# Designing a minibinder against a MerR family regulator

The target is a MerR family transcriptional regulator from Limisphaerales.

Target sequence: MTQSPCDSPLVALDGYEPGPELLHSIEAAARMTHVPRRLIALYCRHGLVAPVMDPEAGGWFFNDDGIRALRRIEHLRLMCGMNFTAIRLVLELLDEVERLQRELRFLRRR

Starting binder: HAALRRIRRRARRRIRELKRRAGGRSADDLLYEFIDFVNEQLDRELERGRITDDQADALLLEMVDAFLAEMNGASQ

Computed backbone of the complex, before any changes:
Amino acid sequence: MTQSPCDSPLVALDGYEPGPELLHSIEAAARMTHVPRRLIALYCRHGLVAPVMDPEAGGWFFNDDGIRALRRIEHLRLMCGMNFTAIRLVLELLDEVERLQRELRFLRRR
Amino acid sequence: HAALRRIRRRARRRIRELKRRAGGRSADDLLYEFIDFVNEQLDRELERGRITDDQADALLLEMVDAFLAEMNGASQ
Repeated sequence: MTQSPCDSPLVALDGYEPGPELLHSIEAAARMTHVPRRLIALYCRHGLVAPVMDPEAGGWFFNDDGIRALRRIEHLRLMCGMNFTAIRLVLELLDEVERLQRELRFLRRR
Repeated sequence: HAALRRIRRRARRRIRELKRRAGGRSADDLLYEFIDFVNEQLDRELERGRITDDQADALLLEMVDAFLAEMNGASQ
């Protein structure tokens, strides 16, 4: 078993093709998060994940925020045993906490 | 298409089975179990090349709508 203090394949890929933002297909998102593709589609339809529309490709893609949300959803489902409604509530609350934290940082800067 | 009709039929039968076995549990408590069942059927047909990914996505969404409507008893 190998251990590496710098085993971040995303760092190597990060320097490969820098674009305005890194967008992942639904298939790539499924591989990265271990969430089945069709479950990702369901989460998007029900508003748990906000994909981005690529106007040139005419399709839906996932940025880093979307990947993070998918991993969080899967963690809540598998580790906490939450049902769909509970997961939605937690995600909404976490988004609100992050928004409030950003506002506090702004206010502290005077 | 015959593959889509077969999956739809099996999914509707599973909806009735889950409703019968719910024992007071809500649709939300059984949703992931139903999703897993439908995805297993869709994966089989995808591996055989009988349906496309777009067809599989659309059918799952359709069957989830049907599941939620049946389990909640809502008139729509």

Every structure and binding verdict here comes from computation, not from experiment.

## Candidate 1: V64W and D65W

Each candidate is built on the template, meaning the best design so far, and compared with it. In the binder's third helix, V64 rests against target L42 and D65 forms a salt bridge with target R45. The way I see it, replacing both with tryptophan is a predicted loss for binding. No reliable pose emerges, so I can only infer crowding, a missed charge pair, or both.

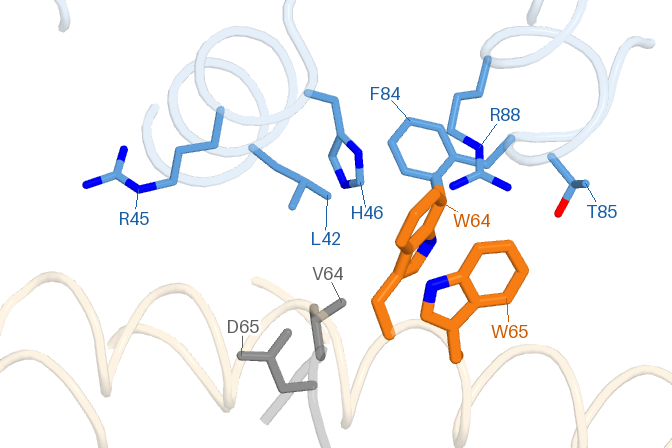
V64W and D65W near target L42 and R45, with old side chains gray, new ones orange and target residues blue. The close-ups each come from a single predicted structure, whose polar contacts are dashed; the text follows the consensus of the predictions, so the two can differ.

## Candidate 2: N39W and D43Y

Both positions lie in helix 2 and hold target R38, N39 by a hydrogen bond and D43 by a salt bridge. This variant is predicted to bind more loosely than the template. Its placement is uncertain, but aromatic rings plausibly make poor substitutes for the arginine's small polar partners.

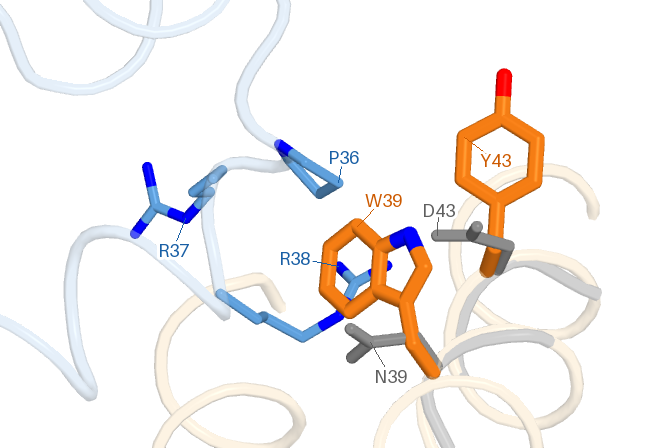
N39W and D43Y near target R37 and R38, laid onto the template's pose.

## Candidate 3: D53Q and D57A

In helix 3, D53 touches target R37 but sits near the like-charged target E27, while D57 makes a salt bridge with R37. Applied to this binder, the pair is predicted to be detrimental. There is no dependable pose to inspect. Losing negative charge beside the target's arginines may outweigh any relief from repulsion.

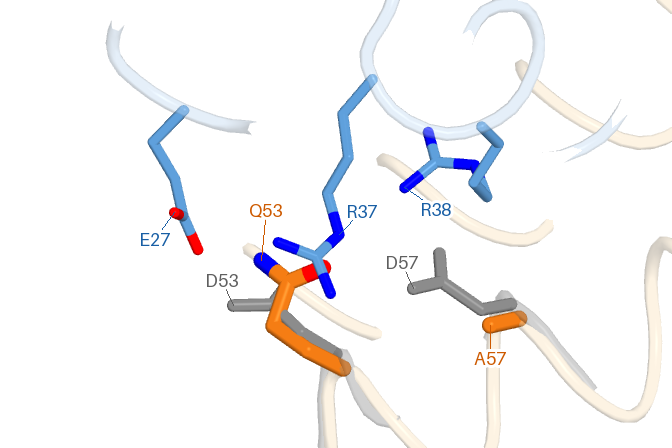
D53Q and D57A near target E27, R37 and R38, laid onto the template's pose.

## Candidate 4: D43Y and D54N

Binder D43 and D54 form salt bridges with target R38 and R37, respectively. The computed effect of replacing them is about neutral, so the template stays.

Y43 finds no steady contact and N54 only grazes R37. Binder N39 and L42 also lose their hold on R38, but binder D53 and D57 now pair with it, which probably compensates.

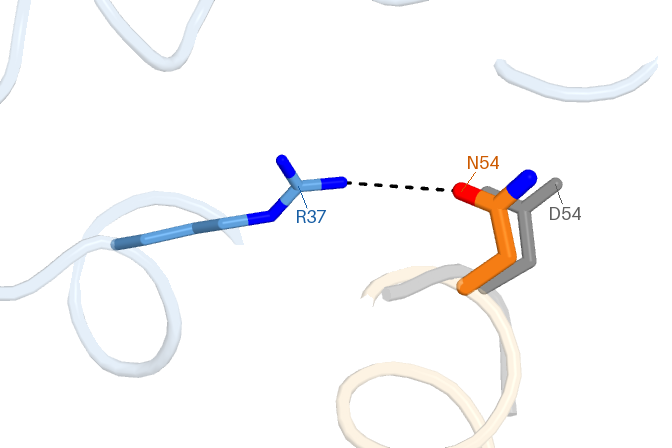
D54N beside target R37.

## Candidate 5: D28N and D53M

Binder D28, in helix 2, lies against target N83 and T85 and hydrogen-bonds to the latter; D53 touches target R37. I read these replacements as a predicted loss for binding. The complex cannot be placed with confidence. Both remove a negative charge, and either could be responsible.

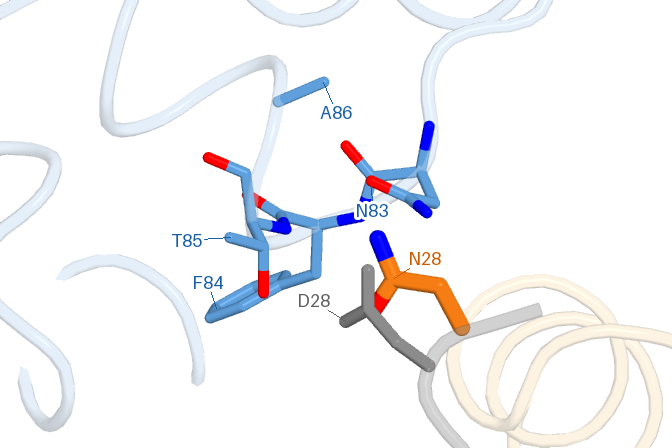
D28N near target N83, F84 and T85, laid onto the template's pose.

## Candidate 6: L42P and L46M

In helix 2, binder L42 leans on target R38, which binder L46 only brushes. Predicted binding is on par with the template, and neither replacement is kept. P42 and M46 both make only glancing contact with R38. Proline usually strains a helix, so I wouldn't generalize, but the leucine's contact seems to contribute little.

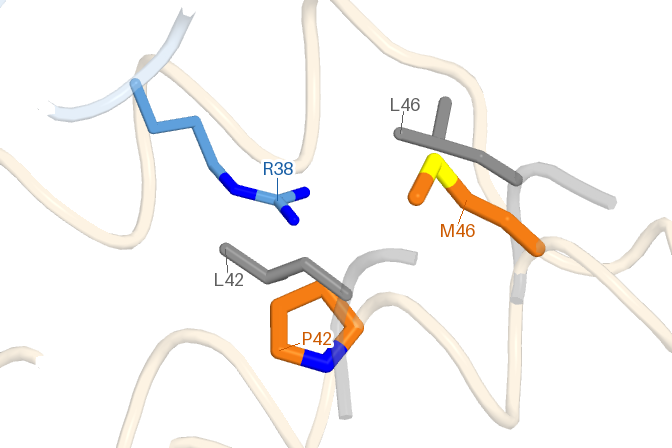
L42P and L46M beside target R38.

## Candidate 7: L42F and D65V

Binder L42 contacts target R38, and D65 pairs with target R45. Together, these replacements are expected to be detrimental to binding. With no trustworthy pose, my suspicion falls on the missing R45 salt bridge, as in candidate 1, though the bulkier phenylalanine could also matter.

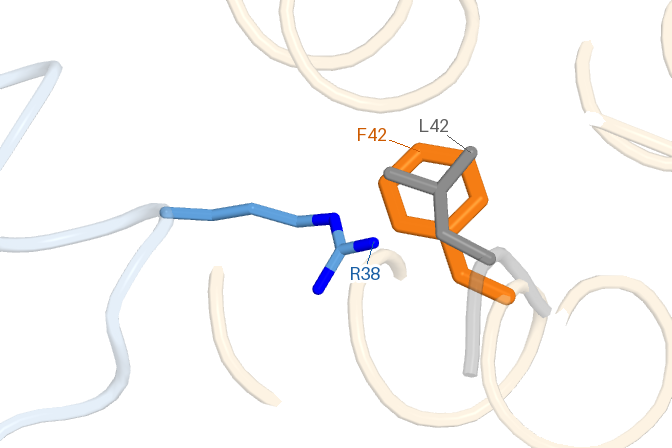
L42F beside target R38.

## Candidate 8: D43N and D53W

Binder D43 bridges to target R38, and D53 sits against target R37. The predicted effect on binding is unfavorable, and no convincing pose forms. D43 was expendable in candidate 4, where D53 helped take over at R38; removing both acids may prevent that rescue.

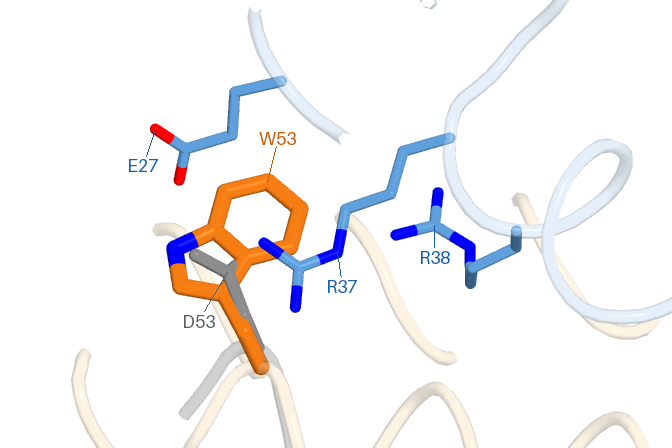
D53W near target E27, R37 and R38.

## Candidate 9: L61A

Binder L61, in helix 3, lies against target L42 and R45. To my eye, trimming it to alanine is a non-event for predicted binding, and the template stands. A61 still touches R45 but no longer reaches L42, and binder Y32 loses contact with target L39. Apparently the leucine's bulk adds little here.

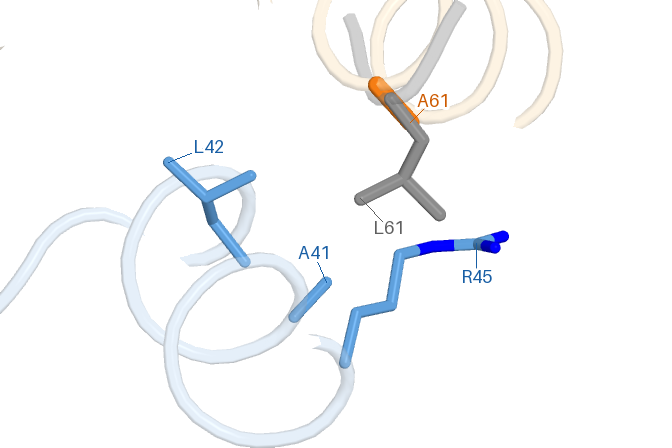
L61A near target A41, L42 and R45.

## Candidate 10: D54A and A56T

In helix 3, D54 pairs with target R37 and A56 just skims target R38. This variant is modelled as binding about as well as the template, so it is not adopted.

A54 has no steady partner, while T56 nestles against R38 and hydrogen-bonds to it. Binder D53 slips off R37, and binder Y32 off target L39. The gains and losses seem to cancel.

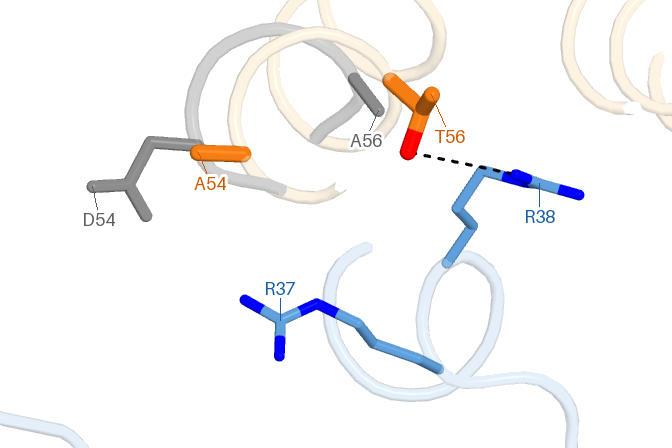
A56T and D54A beside target R37 and R38.

## Candidate 11: D53E and L61F

Binder D53 touches target R37 near target E27, and L61 contacts target L42 and R45. Applied to this binder, the pair is predicted to be beneficial, and it becomes the template.

E53 forms a salt bridge with target R38 and no longer sits close to E27. F61 keeps the leucine's contacts and adds target A41, although binder D54 loses its bridge to R37. A better-placed charge and a broader hydrophobic face could both help; I can't separate them.

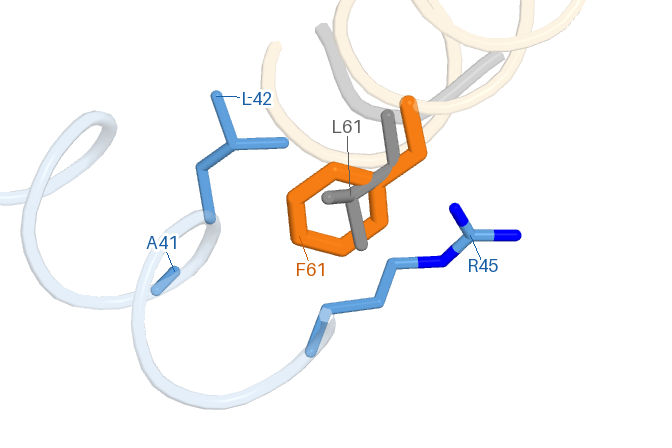
L61F against target A41, L42 and R45.

## Candidate 12: Y32R and V64P

In the new template, helix 2's Y32 contacts target L39, Y43, R77, N83 and F84 and hydrogen-bonds to Y43. Binder V64 touches target L42. The computed effect of these replacements is strongly detrimental.

No credible pose remains. Arginine would bring positive charge into a largely hydrophobic pocket beside target R77, and proline may disrupt helix 3.

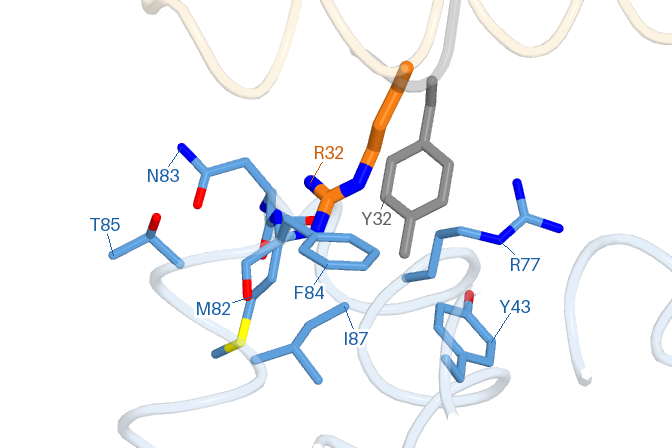
Y32R near target Y43, R77, N83 and F84, laid onto the template's pose.

## Candidate 13: D65Y

Binder D65 still forms its salt bridge with target R45. As I see it, tyrosine here is a large predicted loss for binding. The pose becomes unreliable, and this time a single replacement is responsible. The likely cause is trading a compact acid for a bulky, uncharged ring.

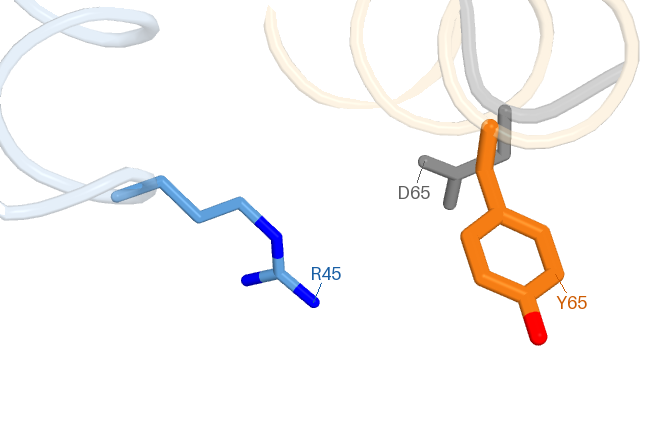
D65Y beside target R45.

## Candidate 14: L31I and D65E

Binder L31, in helix 2, rests on target F84, and D65 pairs with target R45. This variant is predicted to bind far more loosely than the template, with no well-defined pose.

Both replacements are chemically conservative, so shape may be the issue. Glutamate could be too long for the R45 pairing, or isoleucine's branching could fit poorly against F84.

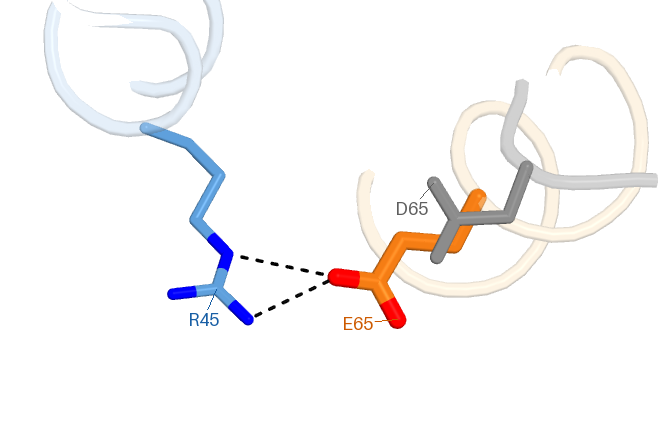
D65E beside target R45.

## Candidate 15: L31Y and L42V

Binder L31 contacts target F84, and binder L42 contacts target R38. These replacements are predicted to be very detrimental to binding, and the binder's position is left uncertain. Since position 42 tolerated proline earlier, I suspect that tyrosine is too large at 31, though neither replacement is tested alone.

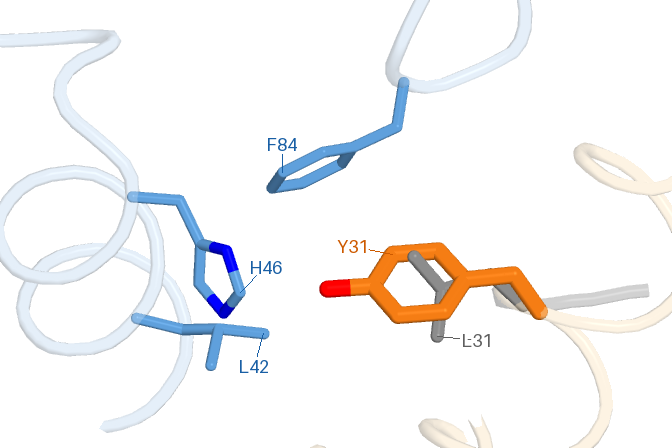
L31Y near target L42, H46 and F84, laid onto the template's pose.

## Candidate 16: H1N and D57E

Binder H1, at the N-terminus, has no steady target contact, while D57 bridges to target R37. The predicted effect on binding is strongly favorable, and both replacements enter the template.

N1 makes no steady contact either. E57 keeps the salt bridge and also lies against target R38 and A41. Elsewhere, binder D28 gains hydrogen bonds to target N83 and the T85 backbone, binder I35 reaches target F84, and binder Y32 leaves target L39. Glutamate's extra reach is the likelier explanation, although it isn't isolated.

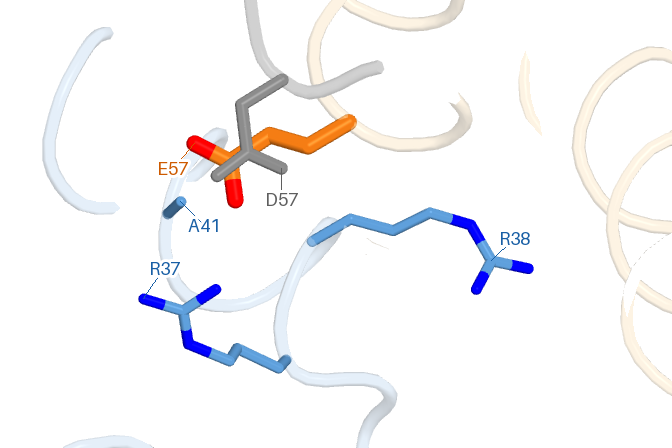
D57E against target R37, R38 and A41.

## Candidate 17: Y32F

Binder Y32 now sits among target Y43, R77, N83, F84 and I87, hydrogen-bonding to Y43. The way I see it, removing its hydroxyl is a predicted gain for binding, and the replacement is kept.

F32 loses the hydrogen bond but retains those neighbors. Binder N39 and E53 gain backbone-mediated hydrogen bonds with target R38, and binder L60 reaches target L42, while binder I35 leaves F84. The ring seems to be what this pocket needs, and dropping the hydroxyl may let the binder seat better.

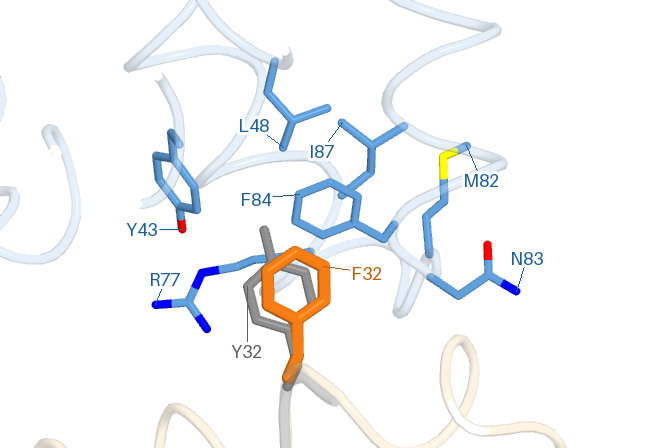
Y32F among target Y43, R77, N83, F84 and I87.

## What this target wants from a binder

The best design overall carries H1N, Y32F, D53E, D57E and L61F. Its modelled interface is confident, and it is predicted to bind far better than the start.

Final binder: NAALRRIRRRARRRIRELKRRAGGRSADDLLFEFIDFVNEQLDRELERGRITEDQAEALLFEMVDAFLAEMNGASQ

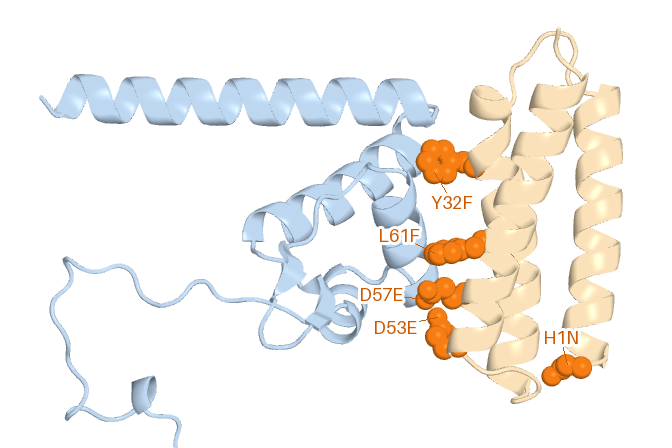
The final complex, with the target pale blue, the binder pale orange and side chains that differ from the start as orange spheres.

The predictions favor acids facing the target's arginines: binder E53 and D43 at R38, E57 and D54 at R37, D36 at R77, and D65 at R45. Positions 43 and 54 look negotiable when neighbors compensate. Glutamate appears to suit 53 and 57, while every candidate that replaces D65 fares worse, even with glutamate.

They also favor hydrophobic contacts between those charges. Binder F32 occupies the pocket around target Y43, F84 and I87, and L31 meets F84. Binder I35, L60, F61 and V64 cover target L42, though alanine is tolerated at 61. On the polar side, binder D28 and D29 hydrogen-bond to target N83, and N39 to target R38.

The models argue against removing the charge at binder 53 or 57, changing L31 or D65, putting arginine at 32, tryptophan at 39, or tryptophan or proline at 64. Apart from D65Y, those warnings come from paired replacements, so the blame at any single position remains uncertain.